A phenylalanine on one of its helices marks the site studied here on the target, a DNA-binding protein from Bacillota. Around that ring lie leucines, alanines and a methionine, with lysines and the end of the chain nearby. The binder was a 64-residue minibinder with three helices. Every structure and outcome below reflects how a computer prediction saw the interface, and none was measured in a laboratory.

Target sequence: MGITAITKETRRMSYDEVLESCGMMQLKCLAALVFVGLPLTANELAKKMANSGAIPYFDRNFVHPRLNELVEKGLVEVKGKRKCTVTGKTCAEYYLSDEGMKVILQLL

Starting binder: MSEEELQRVALRSLERLRRAAGNDPEEIERTYEEYAEVVRRYSKDPRKAPLAIELMPVMAGLAQ

Predicted structure:
Amino acid sequence: MGITAITKETRRMSYDEVLESCGMMQLKCLAALVFVGLPLTANELAKKMANSGAIPYFDRNFVHPRLNELVEKGLVEVKGKRKCTVTGKTCAEYYLSDEGMKVILQLL
Amino acid sequence: MSEEELQRVALRSLERLRRAAGNDPEEIERTYEEYAEVVRRYSKDPRKAPLAIELMPVMAGLAQ
């Protein structure tokens, strides 16, 4: 359930708060999502980041915990479920919330 | 340069990377380097250039 994001919409994170509270891998996940421009499953994001060199090899565990952390911070949302192109299994797909979009564009 | 102007440059750089993706590795590299220089030269926050160095390559790598 990706409902934790709602509480962040009434309080915007400052640039300083993001730098102090977000790890570099969380920020790299936001950058990858904004570039791709559409929701991805954790395995799809991990595969794209591995193929691009952002993580050293394909492993969901580089990415999925970061997505959960970002959902808790209100920067990423679960947008629905669909069949993952990597595994063929139905699982959550993730994208930037409105606040997450504003945050990553400020960082770039 | 204002934060709003820097954001517009970032959005244009992202669009350039997307257009070059899979097709033009020299344009991808040029786009990344040009954006990093804009941030270094015009951002009033010294922390932003190190972030551009870490974050834009992720997007440039995805474009490759």
């Amino acid at each position: 359930m990706g409902i934790t994001a709602i509480t962040k919409e009434t309080r915007r994170m400052s640039y300083d708060e993001v730098l102090e509270s977000c790890g570099m891998m969380q920020l790299k996940c936001l950058a990858a999502l904004v570039f791709v421009g559409l929701p991805l499953t954790a395995n799809e994001l991990a595969k794209k980041m591995a193929n691009s060199g952002a993580i050293p090899y394909f492993d969901r565990n580089f990415v999925h915990p970061r997505l959960n952390e970002l959902v808790e911070k209100g920067l990423v949302e679960v947008k629905g479920k669909r069949k993952c192109t990597v595994t063929g299994k139905t699982c959550a797909e993730y994208y930037l919330s409105d606040e997450g979009m504003k945050v990553i564009l400020q960082l770039l | 340069m204002s934060e709003e102007e820097l954001q517009r440059v970032a959005l244009r750089s992202l669009e350039r990377l997307r257009r070059a993706a899979g097709n033009d590795p020299e344009e991808i590299e040029r786009t990344y380097e040009e954006y990093a220089e804009v941030v270094r030269r015009y951002s009033k926050d010294p922390r932003k250039a190190p972030l551009a160095i870490e974050l834009m390559p992720v997007m440039a790598g995805l474009a490759q």

At the start, the binder's first and third helices surrounded the target's F35, and the third also ran across the target's K28 toward Y15. All substitutions were in the binder. Each mutant was built from, and compared with, the best design so far, called the working design.

The first mutant combined Y35R and E54D. The binder's Y35 had touched target L108 and hydrogen-bonded to its backbone, while E54 lay against target M24 and formed a salt bridge with K28. Our calculations indicated that the pair disfavored complex formation. The mutant could not be placed reliably, so its contacts were unknown. Aspartate keeps the charge but has less reach, which may have strained the salt bridge.

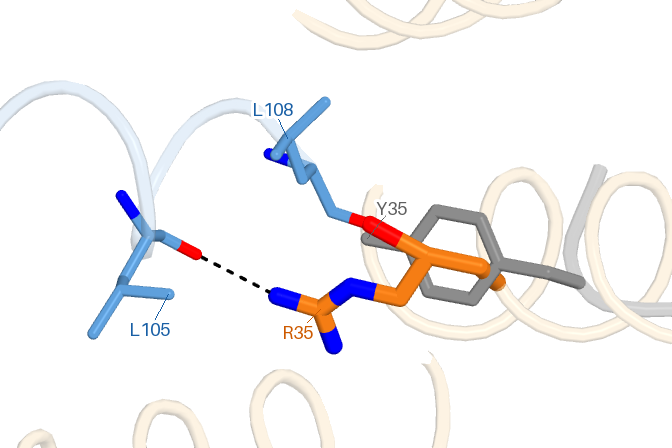
Y35R near target L105 and L108, with the old side chain gray, the new one orange and target residues blue. The close-ups each come from a single predicted structure, whose polar contacts are dashed; the text goes by what most predictions agree on, which may be fewer bonds.

Next came D45F, R47V, L55Q and V58T. D45 and R47 had met target Y15, with R47 also reaching L19 and pairing with D16; L55 had touched target L27, K28 and L107, and V58 target K28, A32 and A54. The set was expected to lower affinity sharply. No dependable complex emerged, perhaps because polar groups entered a hydrophobic contact just as a salt bridge was removed.

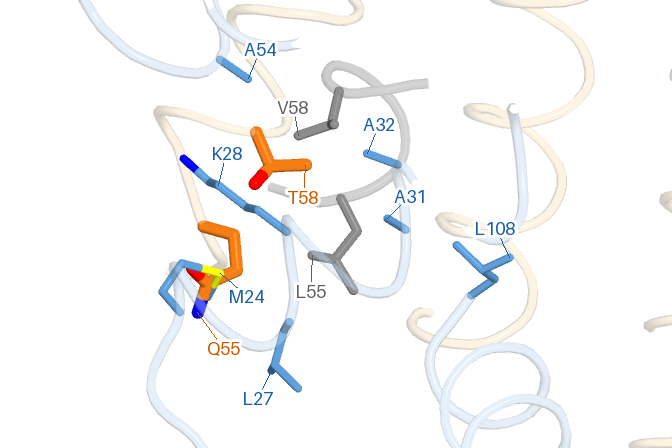
L55Q and V58T laid onto the earlier pose, near target L27, K28 and A32.

A21K and K48Y replaced an alanine that grazed target F35 and a lysine that hydrogen-bonded to the backbone of target Q106. This mutant's predicted affinity probably sank far below the working design's. Its position was uncertain, but a rigid tyrosine might struggle to reach a backbone oxygen as lysine had.

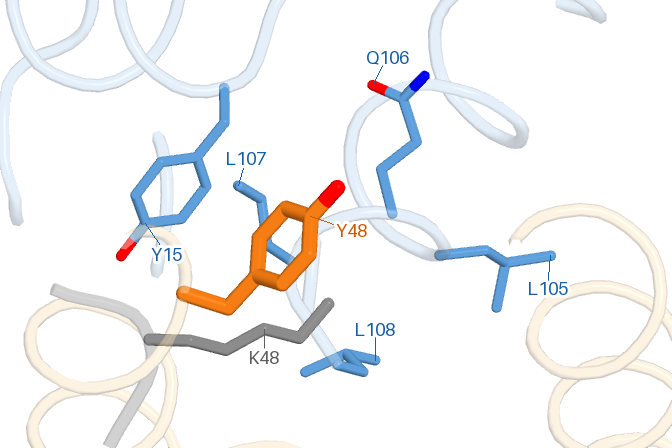
K48Y beside target Y15 and Q106.

R18Q, R47M, E54D and M59E followed. R18 had hydrogen-bonded to the backbone of target V34 and F35, R47 and E54 had paired with target D16 and K28, and M59 had touched target A31, F35 and L108. The computed verdict was much worse, with no trustworthy arrangement. Glutamate among nonpolar neighbors was one likely cost, since burying a charge strips it of water.

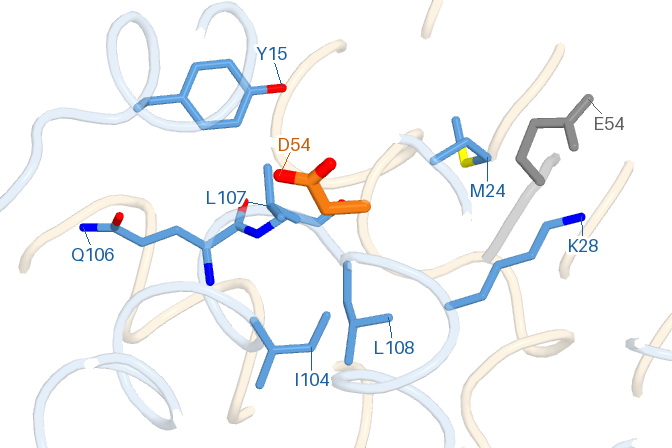
E54D laid onto the earlier pose, near target M24 and K28.

Another mutant carried R18K, E54R, L55F and V58L. R18 had held the target's backbone at V34 and F35, and the other three had clustered around target K28. Our calculations indicated that these substitutions disfavored binding. They gave no reliable geometry. Arginine facing lysine could turn attraction into repulsion, and the larger hydrophobic side chains may have crowded each other.

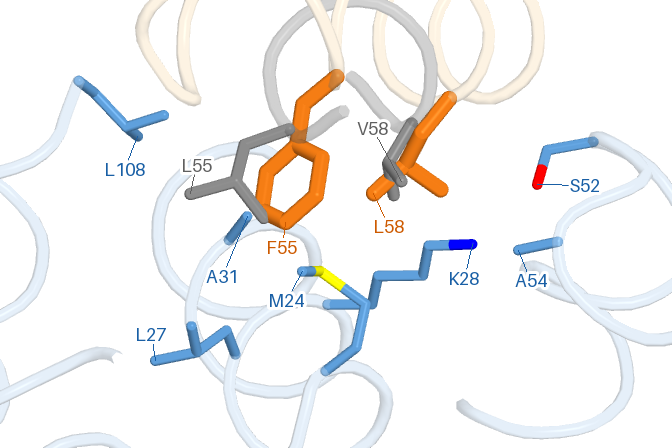
L55F and V58L near target L27, K28 and A31.

D45M and M59K altered the contact with target Y15 and the one with target A31, F35 and L108. They were expected to reduce affinity greatly, and the binder's placement became doubtful. Both charges had now been tried at binder position 59, always alongside other changes, with results that suggested a need for a nonpolar residue.

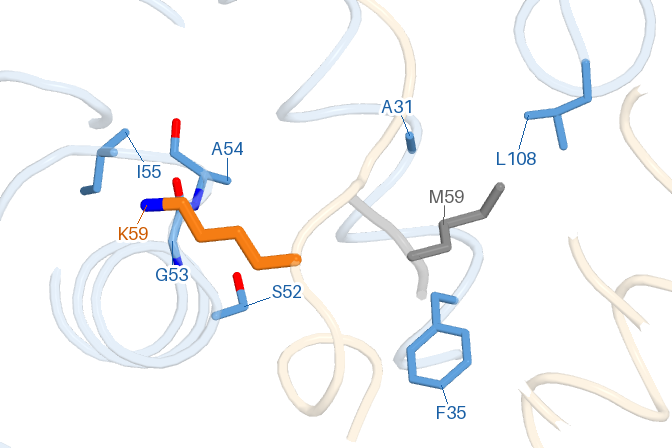
M59K laid onto the earlier pose, near target A31, F35 and L108.

D45I was paired with L62D. D45 had rested against target Y15, and L62 had sat among target A32, F35, K48 and S52. Predicted affinity probably fell well below that of the working design, and no clear binding mode appeared. Despite the target lysine nearby, a short, charged aspartate would presumably cover the phenylalanine poorly.

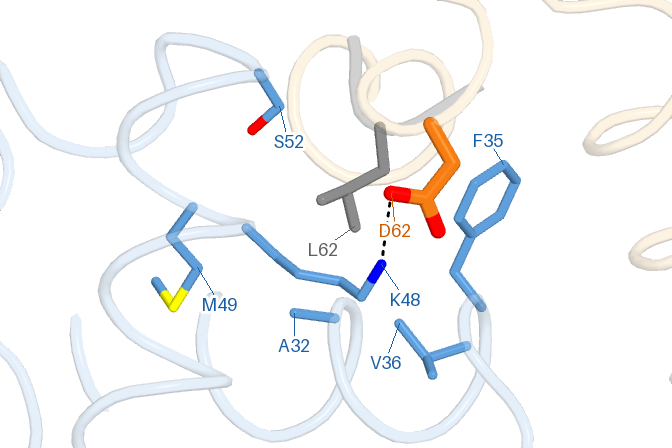
L62D among target A32, F35, K48 and S52.

A52S and M59I changed an alanine that only brushed target L108 and the methionine against target A31, F35 and L108. The prediction was better, and this mutant became the working design. The binder's S52 hydrogen-bonded to the backbone of target L108, and I59 kept the methionine's partners, although binder L51 lost target Y15. The added bond or the less flexible hydrophobic side chain could have helped; the two were not tested apart.

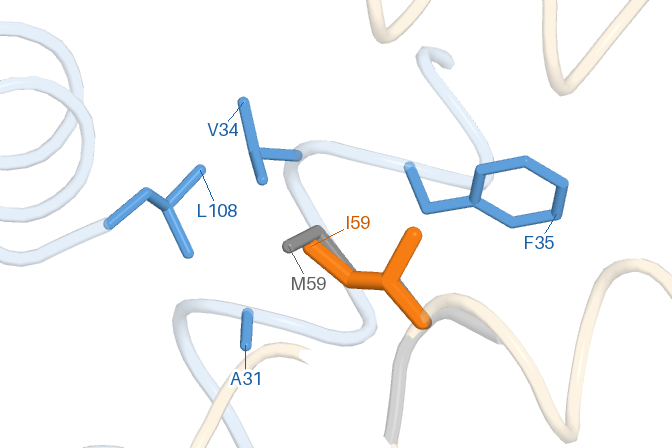
M59I beside target A31, F35 and L108.

L14I and K48R came next. L14 had touched target V34 and F35, and the binder's K48 had bonded to the backbone of target Q106. Our calculations indicated that the pair strongly favored complex formation, and both were carried forward. I14 kept the same neighbors, while R48 lay against target Q106 and bonded to the backbone of both L105 and Q106. Binder S52 also settled against target L108. Arginine's broad hydrogen-bonding group may suit the free carbonyls at a helix end, though I14 could have contributed too.

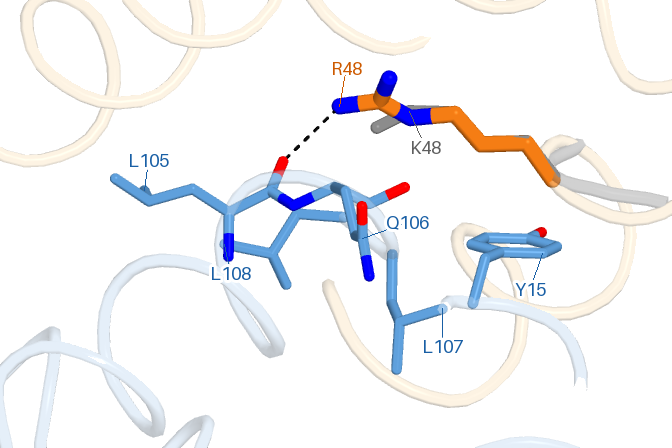
K48R near target L105 and Q106.

The following mutant had D45I, R47Y, M56V and G61Y. D45 and R47 had met target Y15, R47 also pairing with D16; M56 had touched target L108, and G61 had skimmed target S52. A large drop in affinity was expected. The complex was poorly defined, possibly because the salt bridge was gone or tyrosine lacked room where glycine had been.

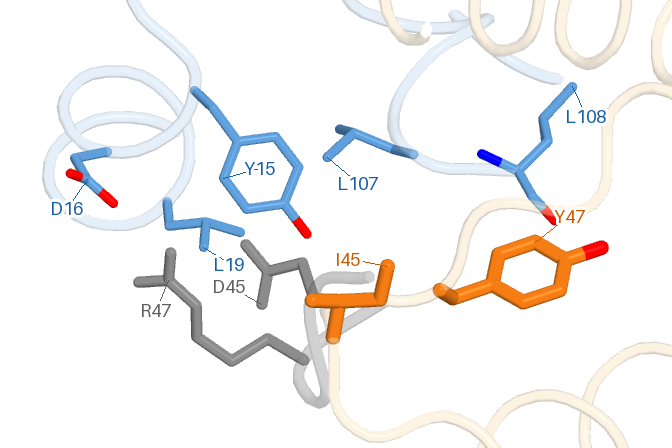
R47Y and D45I laid onto the earlier pose, near target Y15, D16 and L19.

R18F, A21F, R48Y and G61N replaced the arginines bonded to the target's backbone at V34 and F35 and at L105 and Q106, plus small residues lightly touching target F35 and S52. Modelled affinity probably dropped far below the working design's, and the binder found no convincing position. Aromatic rings seemed poor replacements for arginine's hydrogen-bond donors.

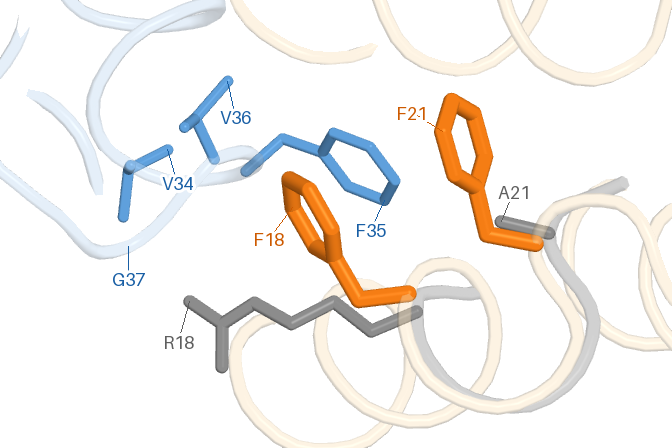
R18F and A21F laid onto the earlier pose, near target V34 and F35.

L11F, Y35M, V39P and V58P were then combined. L11 had touched target L105, Y35 had bonded to target L108, V39 had just reached that leucine, and V58 had met target K28, A32 and A54. The computed call was far worse, without a reliable complex. Proline cannot donate a backbone hydrogen bond, so the new prolines may have distorted the binder's second and third helices.

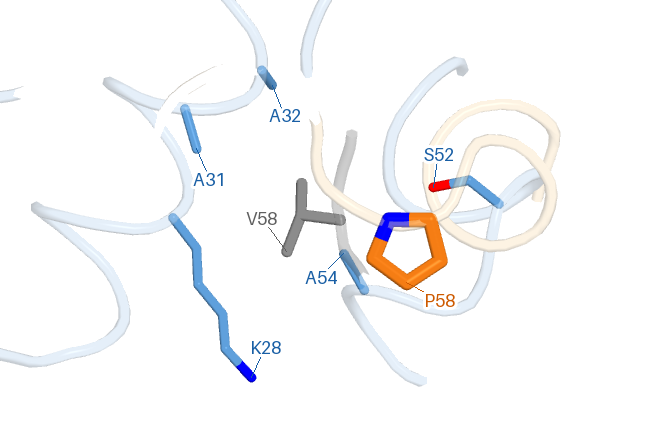
V58P laid onto the earlier pose, near target K28, A32 and A54.

Q7M, L11M, R48Q and A63G altered the residues against target L105, the arginine bonded to the backbone there, and an alanine on target F35. Our calculations indicated that they strongly disfavored association. No contacts could be trusted. Glutamine is shorter than arginine and uncharged, and glycine offers the ring no side chain, so either might have mattered.

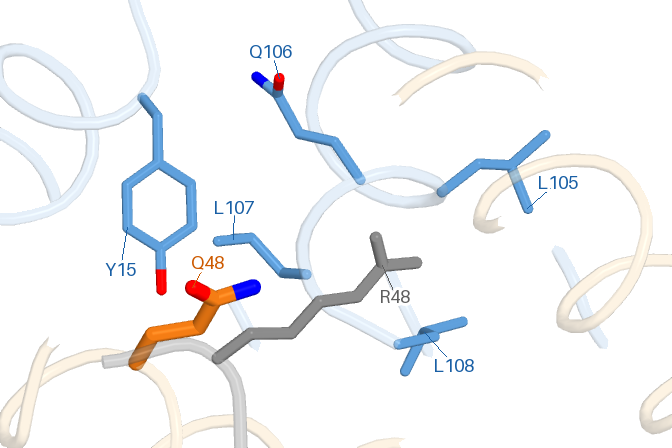
R48Q near target L105 and Q106.

In the mutant with D45E, R48V, V58T and L62Y, the old residues had touched, respectively, the target's Y15, its L105 and Q106, the patch around its K28, and the patch around its F35. Affinity was expected to fall steeply, and the placement was unresolved. Valine has no side-chain hydrogen-bond donor, and tyrosine may have been too bulky for the leucine's space.

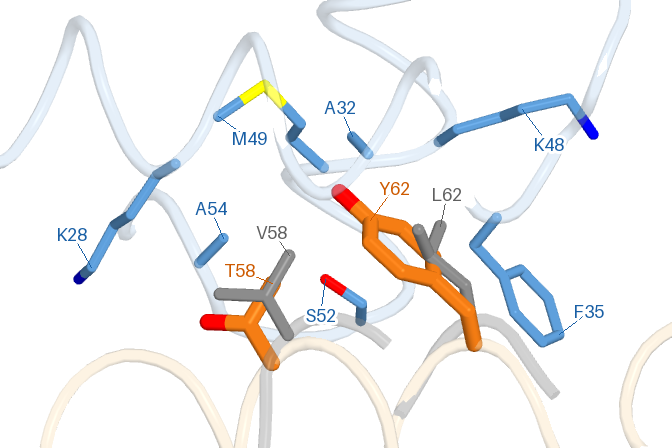
L62Y and V58T near target K28, A32 and F35.

R48V recurred with L62N, replacing the arginine bonded to target L105 and Q106 and the leucine among target A32, F35, K48 and S52. Predicted affinity probably ended far beneath the working design's, again with no dependable structure. Asparagine is close to leucine in size, so its polarity was a plausible cost, but the loss of arginine could also explain the result.

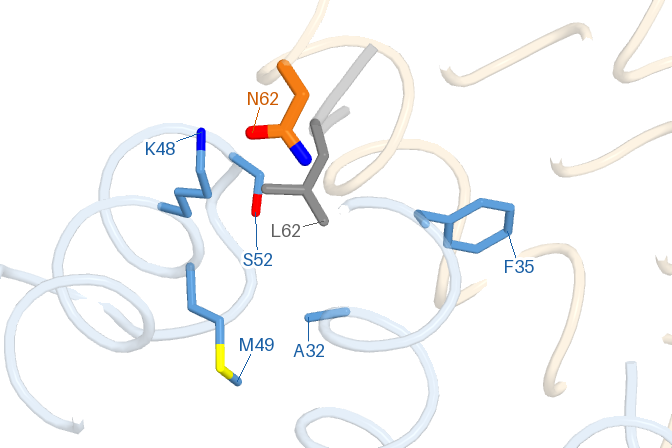
L62N among target A32, F35, K48 and S52.

E37R and G61A changed a glutamate with no steady target contact and the glycine that skimmed target S52. The predicted result was much worse. R37 stayed clear of the target, while A61 pressed against target S52. Binder R48 gained a backbone hydrogen bond to target Y15, and binder V58 lost target A32. The added methyl might have nudged the helix, but these small shifts did not explain so large a loss.

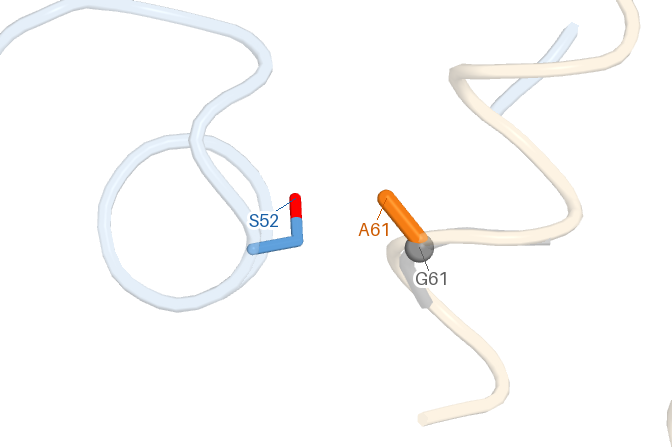
G61A beside target S52.

S13T, N23T, P50A and P57G all replaced residues without steady target contacts. Our calculations indicated that the set favored complex formation, and it became the working design. The new residues made no steady contacts either. Elsewhere, binder A10, R48 and L51 gained contact with target L108, Y15 and M24, respectively, while binder I14, L17 and Y35 lost contact with target V34, F35 and L108. Removing two prolines may have let the third helix settle differently, though no substitution was isolated.

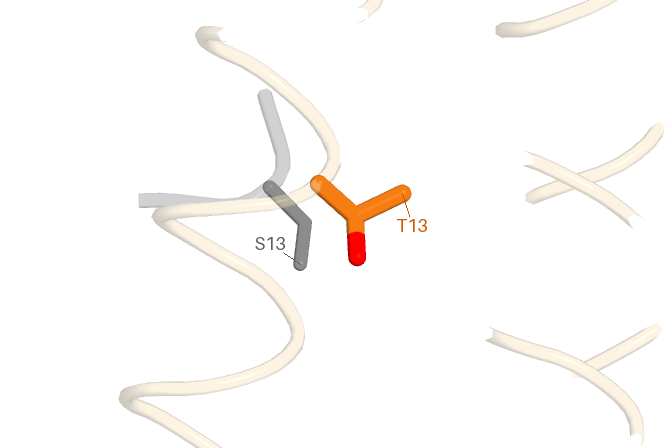
S13T, with no target residue close enough to be drawn.

Then came L11N, R18W, R48Q and S52D. L11 had touched target L105, R18 had bonded to the backbone of target V34 and F35, R48 now lay against target Y15, and the binder's S52 against target L108. These were expected to weaken binding greatly. N11 only grazed target T4 and L105. W18 touched target M1 and F35, keeping the backbone bond to F35 but not V34; Q48 touched and hydrogen-bonded to target Y15, and D52 stayed against target L108. Binder I14 lost target F35. Thinner hydrophobic contact and an acid near the target's terminal carboxylate may have outweighed the new interactions.

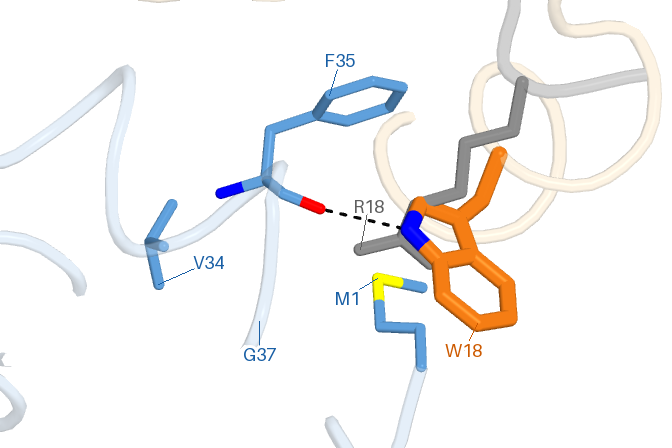
R18W near target M1, V34 and F35.

Q7I and L62M replaced a glutamine against target L105 and the leucine among target A32, F35, K48 and S52. Predicted affinity probably stayed level, and the working design was kept. Both new residues retained those partners, although binder I14 lost target F35 and I59 lost target L108. Flexible, nonpolar methionine apparently fitted the space much as leucine did.

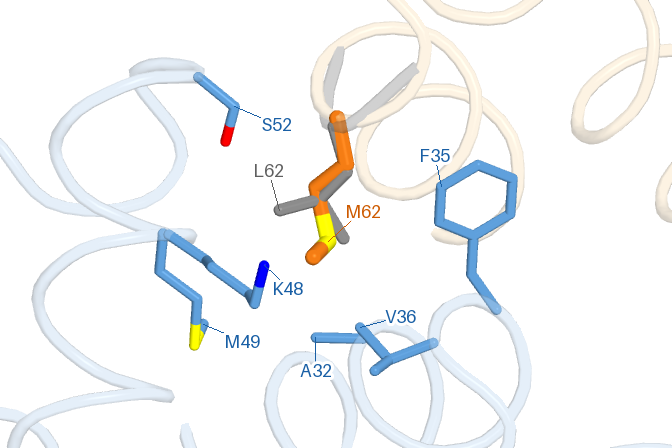
L62M among target A32, F35, K48 and S52.

The best design overall carried S13T, L14I, N23T, K48R, P50A, A52S, P57G and M59I. It was predicted to be far better than the start, with a confidently modelled interface.

Final binder: MSEEELQRVALRTIERLRRAAGTDPEEIERTYEEYAEVVRRYSKDPRRAALSIELMGVIAGLAQ

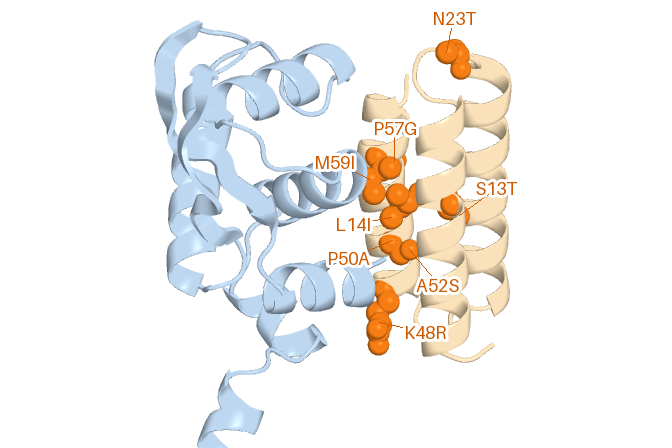
The final complex, with the target pale blue, the binder pale orange and side chains changed from the start as orange spheres.

The predictions favored a binder that covers the target's F35 and neighboring helix surface with medium-sized nonpolar side chains: isoleucine at binder positions 14 and 59, leucine at 55, valine at 58, and leucine or methionine at 62. Binder L11 and the small A10 and S52 covered the target's L105 and L108. Around this center, the favored design kept R18 for the backbone of target V34 and F35, and E54 for target K28. Arginine was favored at binder position 48, although it ended against target Y15, so its earlier backbone bonds may not be the whole reason.

The predictions argued against charged or polar residues at binder positions 55, 58, 59 and 62, anything larger than glycine at 61, new prolines within helices, and giving up R18, R48 or E54. Because every mutant carried several substitutions, these preferences remained inferences about individual positions.